Side-chain replacements in a minibinder against a Eubacteriales DNA-packaging protein

The target is a DNA-packaging protein from Eubacteriales, possibly a single domain of it: MNGLDIVTSREAADWVRADYNDPVLEELIQVSYDYASGAIDGFDEKTKSAKFKRKLKLFMQNAIVSMYDDRGMIGGAAGESKEHKVKFINQSIFIQLQYGTYAETDL

The starting minibinder is: ENTIFDVFEDLAEKAKGYTSKKDLAKLFVEVFDENEPVIDDFYDMLFTDDEETRKAFYYLGDFFDFLNSLQ

Modelled complex:
């Protein structure tokens, strides 16, 4: 499994209103996936859950939009209300991915 | 019937009694599961810029500052 199994280039392009052929989209998809894959305990087992994959997709969407919009690192541009919302949503989703209970039969 | 903003405010208040990061993180997950925000609704909150949404995110920020201060 890789990032493209969770988020398609078409979906990413729609979210950031870019040409779906833009090669940066696949890079951002893989970077956001690799970050979660490396940071979440039991990631491979959790990805068997549809509930986990939906939350993972939301995490990746927020990260991709943030990185594409600012062309910056995860965490966004300095000091704005948008940056605070992005940071806190990422933290809330991350805690759910890390500490949530996921079964293969979860919807 | 609570709004997601009421949920965040209540969570921030309950958090003050916790001393374990893992236990508080599990409380957070339980509260979110009980209120089951639809992914689309939660995503729409990201792009809403009104006073109530800003207040909810300040409560969430205080919660995470406290959570990250625990072990």
């Amino acid at each position: 499994m890789n990032g493209l199994d969770i988020v398609t280039s078409r979906e990413a392009a729609d979210w950031v209103r870019a040409d779906y052929n833009d090669p940066v989209l696949e890079e951002l998809i893989q970077v956001s996936y690799d970050y979660a894959s490396g940071a979440i305990d039991g990631f491979d087992e959790k990805t068997k859950s549809a509930k986990f994959k939906r939350k993972l997709k939301l995490f990746m969407q927020n990260a991709i939009v943030s990185m594409y919009d600012d062309r910056g690192m995860i965490g966004g541009a300095a000091g704005e209300s948008k940056e605070h919302k992005v940071k806190f949503i990422n933290q809330s989703i991350f805690i759910q991915l890390q500490y949530g209970t996921y079964a293969e039969t979860d919807l | 019937e609570n709004t997601i903003f009421d949920v965040f405010e209540d969570l921030a208040e309950k958090a003050k009694g916790y001393t374990s990061k893992k236990d508080l993180a599990k409380l957070f997950v339980e509260v979110f599961d009980e209120n089951e925000p639809v992914i689309d609704d939660f995503y729409d909150m990201l792009f809403t810029d009104d006073e109530e949404t800003r207040k909810a995110f300040y409560y969430l920020g205080d919660f995470f500052d406290f959570l990250n201060s625990l072990q």

All structures and effects on binding here come from computational predictions of the complex, not from measurements.

The first variant combines Y43→W, F64→E and N68→F, and is predicted to bind more weakly than the starting design. Originally, binder Y43 rests against target L58, binder F64 against target Q91 and S92, and binder N68 grazes target Q91. The variant cannot be placed reliably, so no single replacement can be blamed. The start remains the current lead.

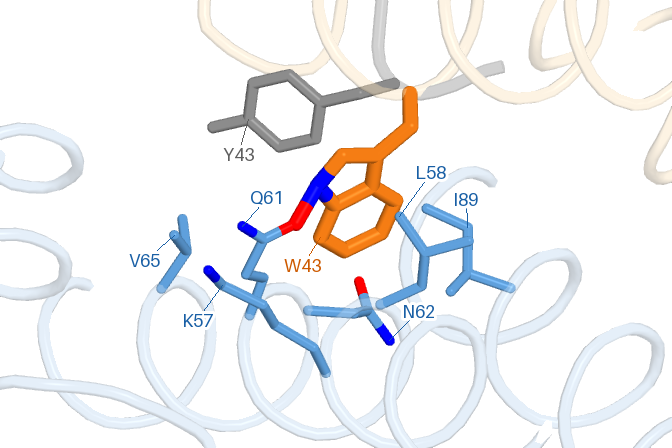
Binder Y43→W near target L58, Q61 and I89, with the old side chain gray, the new one orange and target residues blue. Each close-up shows one of several predicted models, with close polar atoms joined by dashes; only those that persist from model to model count as bonds in the text.

Binding after F28→Y, F42→M and Y43→L is predicted to be about unchanged. On the binder's second helix, Y28 keeps the contacts with target S92 and I95, hydrogen-bonds to S92 and reaches Q96. Binder M42 sits more firmly against target I89, and binder L43 extends from target L58 to W15, Q61 and N62. Extra contacts need not mean a better design, and the current lead stays.

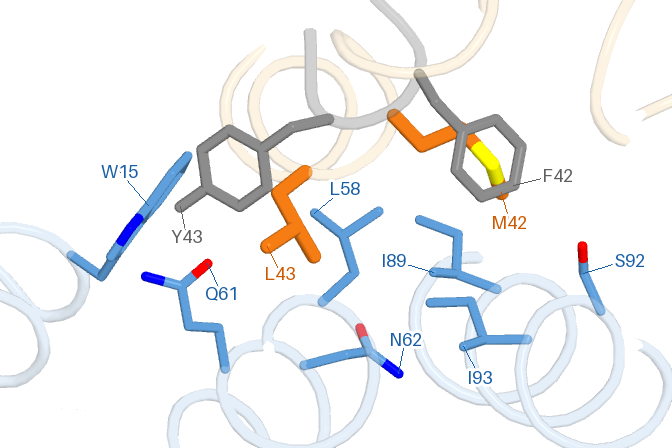
Binder Y43→L and F42→M among target W15, L58, Q61, N62 and I89.

In this binder, F32→L is not expected to alter binding. Leucine lies against target Q96 just as phenylalanine does, which suggests that this contact needs no aromatic ring. The replacement is not adopted.

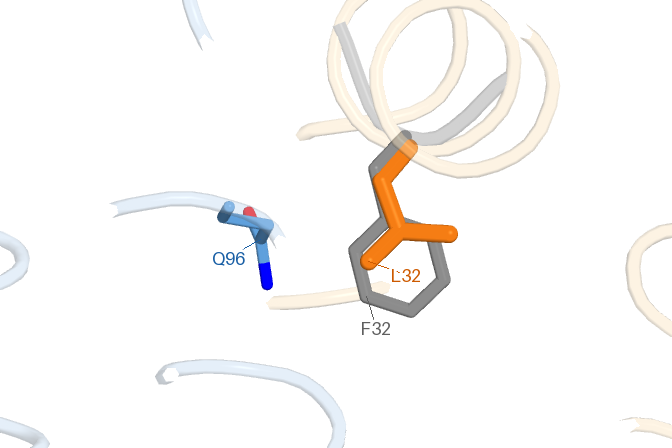
Binder F32→L beside target Q96.

Y43→S is predicted to be neutral for binding. The short serine gives up target L58 and only brushes W15. Meanwhile, binder D33 gains a salt bridge to target K55, and the backbone of binder M45 hydrogen-bonds to target K85, perhaps offsetting the loss. Tyrosine stays.

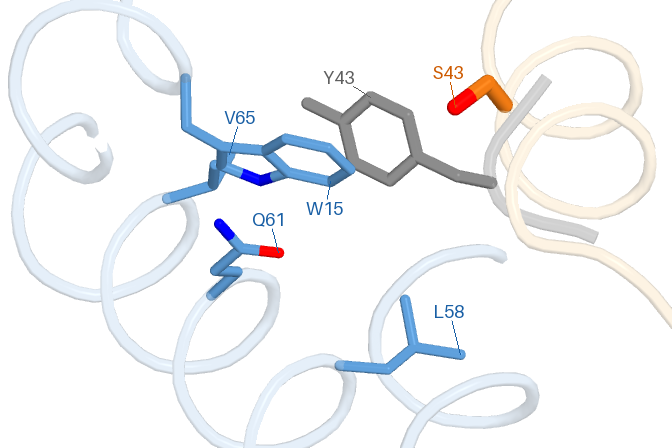
Binder Y43→S near target W15, L58, Q61 and V65.

With D33→H and D49→S, modelled binding is weaker than the current lead's. Binder D33 originally forms a salt bridge with target K51, while D49, in a binder loop, skims target S81 and K85. Removing negative charge near lysines is a plausible cost, but the variant has no dependable structure to confirm it.

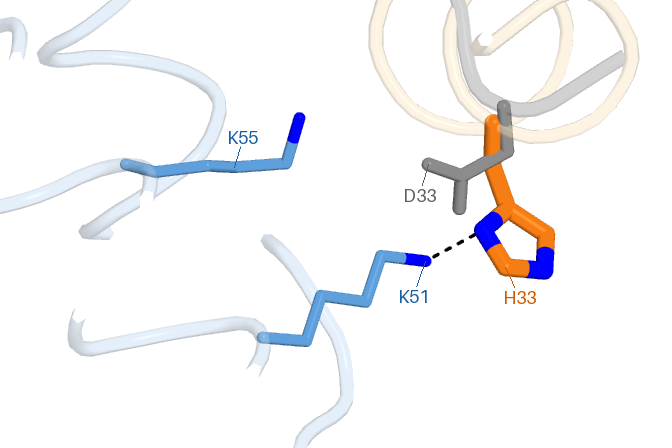
Binder D33→H near target K51 and K55.

Predicted binding after V29→Q is reduced. Binder V29, on the second helix, nestles against target I95 and Y99. The variant finds no convincing placement, possibly because a longer, polar side chain suits this hydrophobic patch poorly.

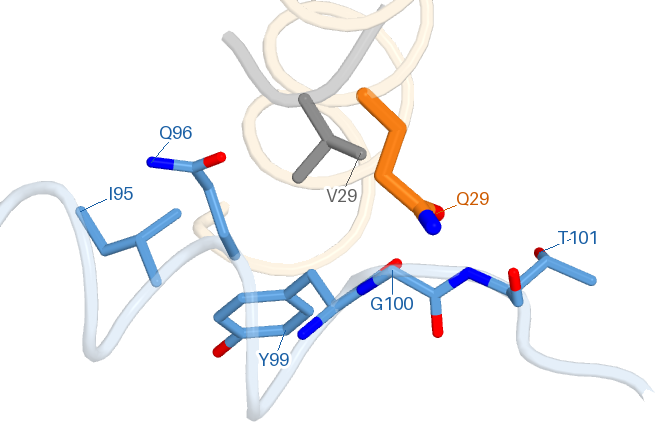
Binder V29→Q, overlaid on the earlier design's pose, near target I95, Q96 and Y99.

F42→Y leaves computed binding essentially where it was. The phenylalanine only grazes target I89, whereas tyrosine lies against L58 and I89 and hydrogen-bonds to Q96. However, binder Y43 leaves target L58 for W15 and R17, so the neighbors seem to trade places for no net gain. The current lead stands.

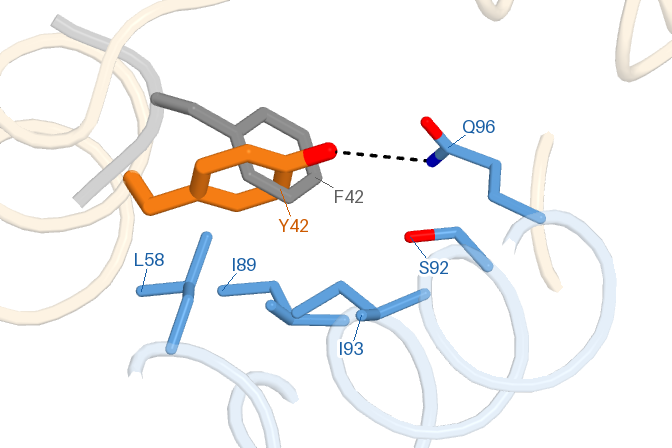
Binder F42→Y among target L58, I89, I93 and Q96.

F32→H is also neutral in the prediction and is not kept. Histidine maintains the contact with target Q96, so this binder position appears to tolerate some polarity.

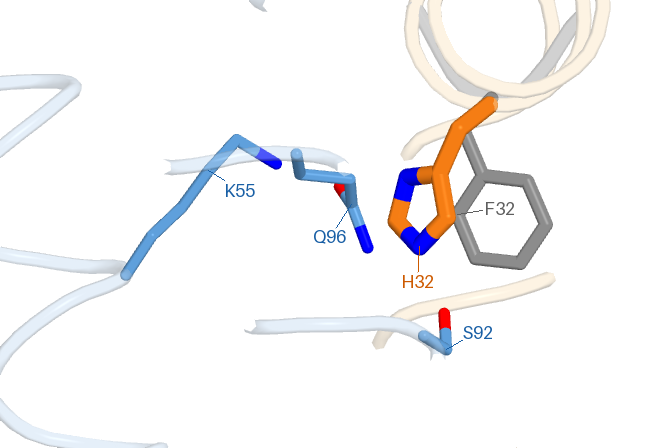
Binder F32→H near target K55, S92 and Q96.

The V29→N variant is predicted to bind more loosely than the current lead. No trustworthy complex emerges to show what replaces valine's contacts with target I95 and Y99. Asparagine is shorter than glutamine yet also does worse, suggesting that polarity is part of the problem.

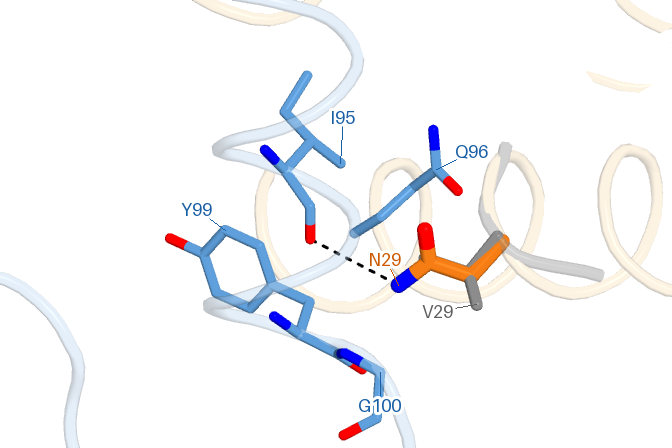
Binder V29→N near target I95, Q96, Y99 and G100.

After F42→D, F64→G and L67→F, expected binding falls. The original binder side chains meet target I89, the Q91 and S92 pair, and I95, respectively. A charge near I89 or a flexible glycine in the binder's third helix could be costly, but the variant's position is too uncertain to say.

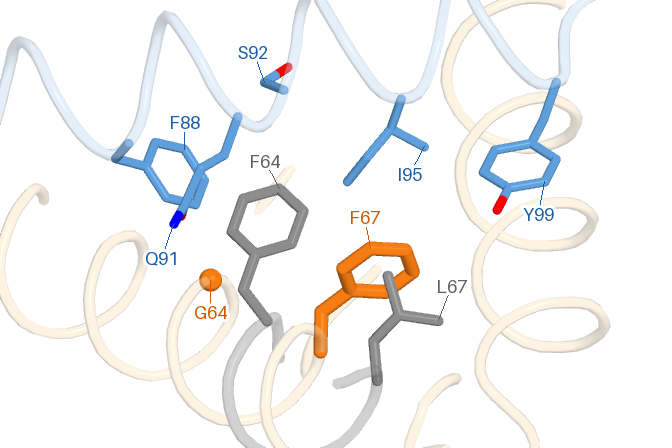
Binder F64→G and L67→F near target F88, Q91, S92 and I95.

In this binder, F28→L is predicted to boost binding greatly, and the variant becomes the current lead. Phenylalanine presses against target S92 and I95, while leucine only lightly touches these and Q96. In the new complex, binder Y43 lies against target L58, I89 and I93 and hydrogen-bonds to S92 and Q96. Removing the ring may give Y43 room to settle, which would also explain why the earlier variant with a ring-bearing Y28 gains nothing.

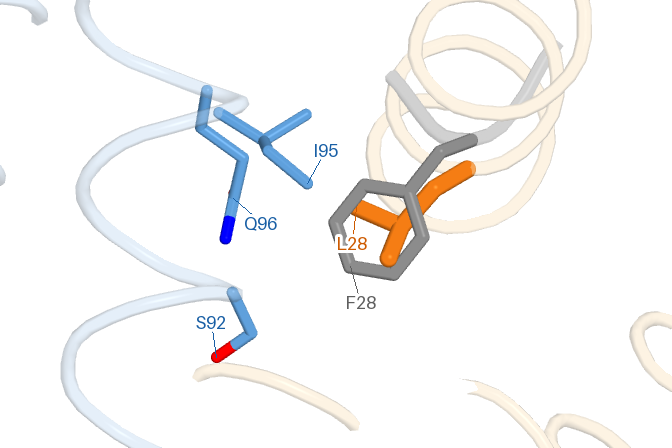
Binder F28→L beside target S92, I95 and Q96.

Together, Y43→W, F47→D and L67→V are strongly unfavorable for predicted binding. Binder W43 retains target L58 and I89 but loses I93 and the hydrogen bonds that tyrosine makes. Loop residue 47 of the binder swaps contacts with target Q61, N62 and V65 for a salt bridge to K82, and binder V67 loses the faint contact with target I95. The losses at 43 and 47 are both plausible causes.

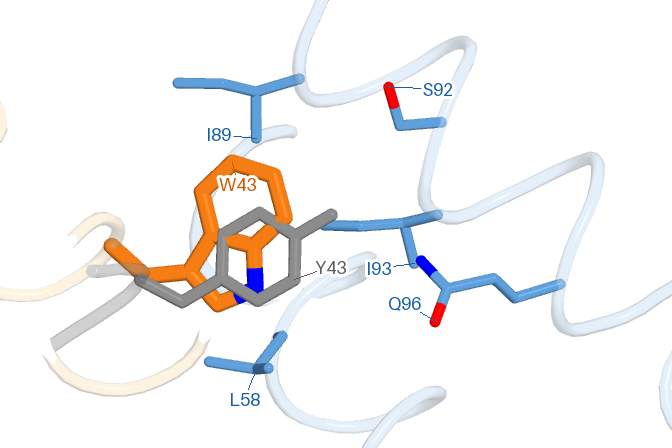
Binder Y43→W among target L58, I89, S92, I93 and Q96.

The variant with D40→N, G61→E and D65→I is modelled as tighter than the current lead and replaces it. On the binder's third helix, G61 scarcely reaches target F88, whereas E61 lies against that ring and hydrogen-bonds to target H84. Binder positions 40 and 65 make no consistent target contact before or after. Binder E36 also gains a salt bridge to target K55. E61 offers the most visible explanation, but its effect is not isolated.

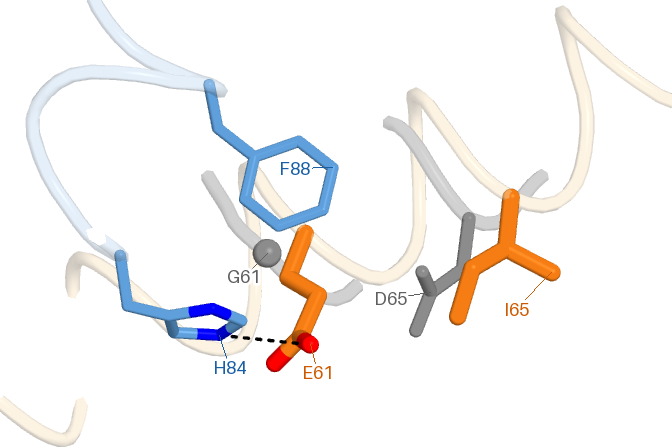
Binder G61→E and D65→I near target H84 and F88.

Binding after V29→H and F42→M is predicted to drop sharply. In the current lead, binder V29 meets target I95, Q96 and Y99, and binder F42 meets target I89. The variant has no reliable placement. Since M42 appeared in a neutral variant, and polar side chains at 29 have already done worse, histidine is the likelier cause.

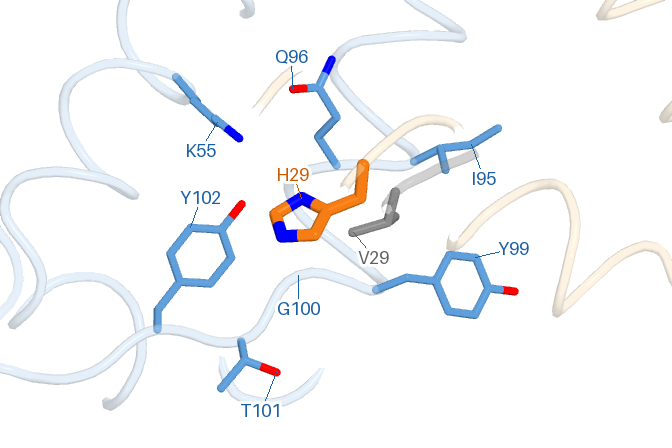
Binder V29→H near target I95, Q96, Y99 and G100.

F47→L alone greatly reduces predicted binding. In the current lead, this binder loop residue rests against target K82, while leucine turns to V86 and I89. Binder F42 and L60 lose their contacts with I89, and new salt bridges to target R54 and K55 do not make up the difference. The larger ring may be needed to seat this end of the interface.

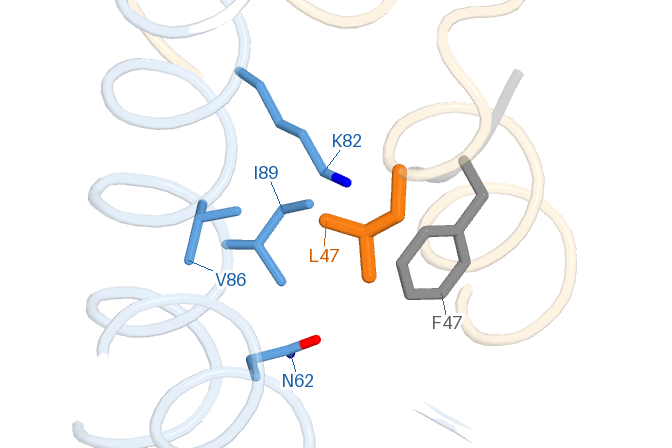
Binder F47→L near target N62, K82, V86 and I89.

V29→A with F64→L is predicted to be favorable, and both are carried forward. Binder A29 keeps target Y99 but releases I95 and Q96, while binder L64 keeps target F88 and Q91 but releases S92 and I95. Elsewhere, binder L28, F47 and F57 gain contacts with target I95, K85 and I89, respectively. Smaller nonpolar side chains may let their neighbors fit better, though the credit belongs to the pair.

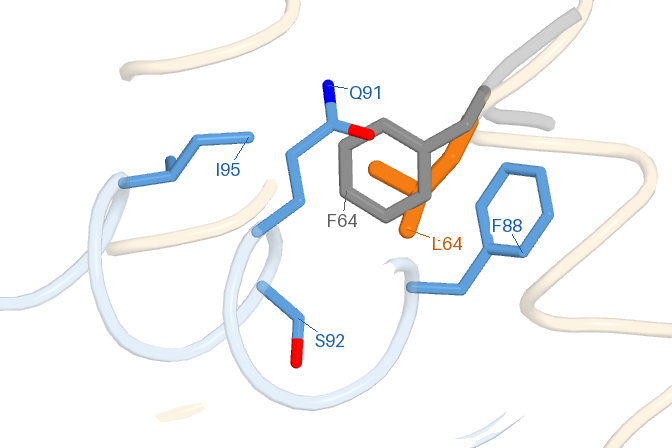
Binder F64→L near target F88, Q91, S92 and I95.

With L28→H and E36→D, binding is expected to be much weaker than the current lead's. Binder H28 keeps target I95 and adds a hydrogen bond to S92, and binder D36 pairs with target R54 as well as K55. Yet the binder shifts, pulling its A25 off target I95 and its F47 off target K85. The polar gains apparently cannot repay the disturbed fit.

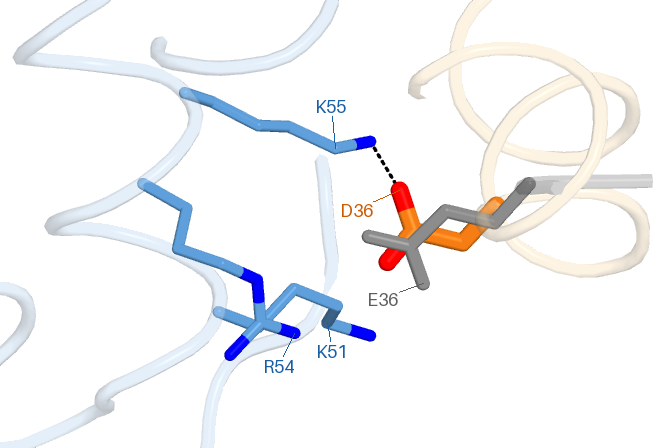
Binder E36→D near target K51, R54 and K55.

Predicted binding after A25→D and L67→Y is greatly reduced. Binder D25 meets target I95 and Y99 as alanine does, and binder Y67, like leucine, only skims target Q91 and I95. Binder F42 and F57 lose target I89, although other contacts appear. Placing a charge against a hydrophobic patch may be the cost, but the contacts do not settle it.

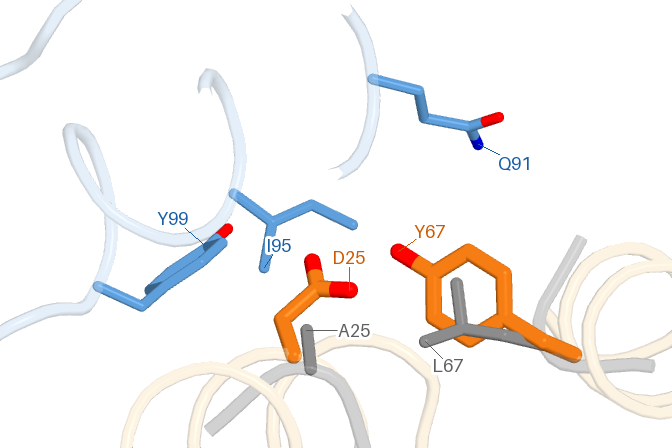
Binder A25→D and L67→Y near target Q91, I95 and Y99.

The best design carries F28→L, V29→A, D40→N, G61→E, F64→L and D65→I. It has a confidently modelled interface and is predicted to bind far better than the start: ENTIFDVFEDLAEKAKGYTSKKDLAKLLAEVFDENEPVINDFYDMLFTDDEETRKAFYYLEDFLIFLNSLQ

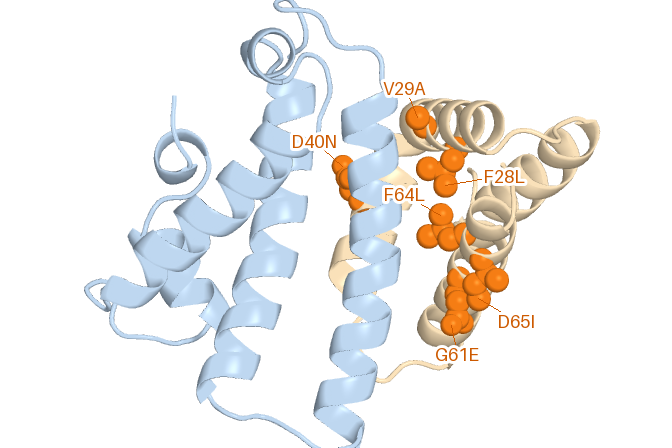
The final complex, with the target pale blue, the binder pale orange and side chains that differ from the start as orange spheres.

The predictions favor a binder that covers the target's helical surface from H84 to Y99 without crowding it. Near target I95 and Y99, they favor small nonpolar side chains at binder positions 25 and 29, and leucine at 28, the clearest single gain. Binder position 32, against target Q96, appears more tolerant.

With L28 in place, the models favor tyrosine at binder position 43, where it contacts target L58, I89 and I93 and hydrogen-bonds to S92 and Q96. They also favor phenylalanine at 47, against target K82, K85 and V86. Binder F42, L46, F57 and L60 surround target I89 with hydrophobic groups, while binder F57, E61, L64 and I65 cover target F88. Among the polar contacts, binder D33 and E36 pair with target K51 and K55, and binder E61 and N68 hydrogen-bond to target H84 and Q91.

The predictions disfavor polar side chains at binder position 29 and shrinking F47 to leucine. Less certainly, they argue against charge at 25, rings at 28, tryptophan at 43 and any new polar contact that comes at the expense of hydrophobic fit.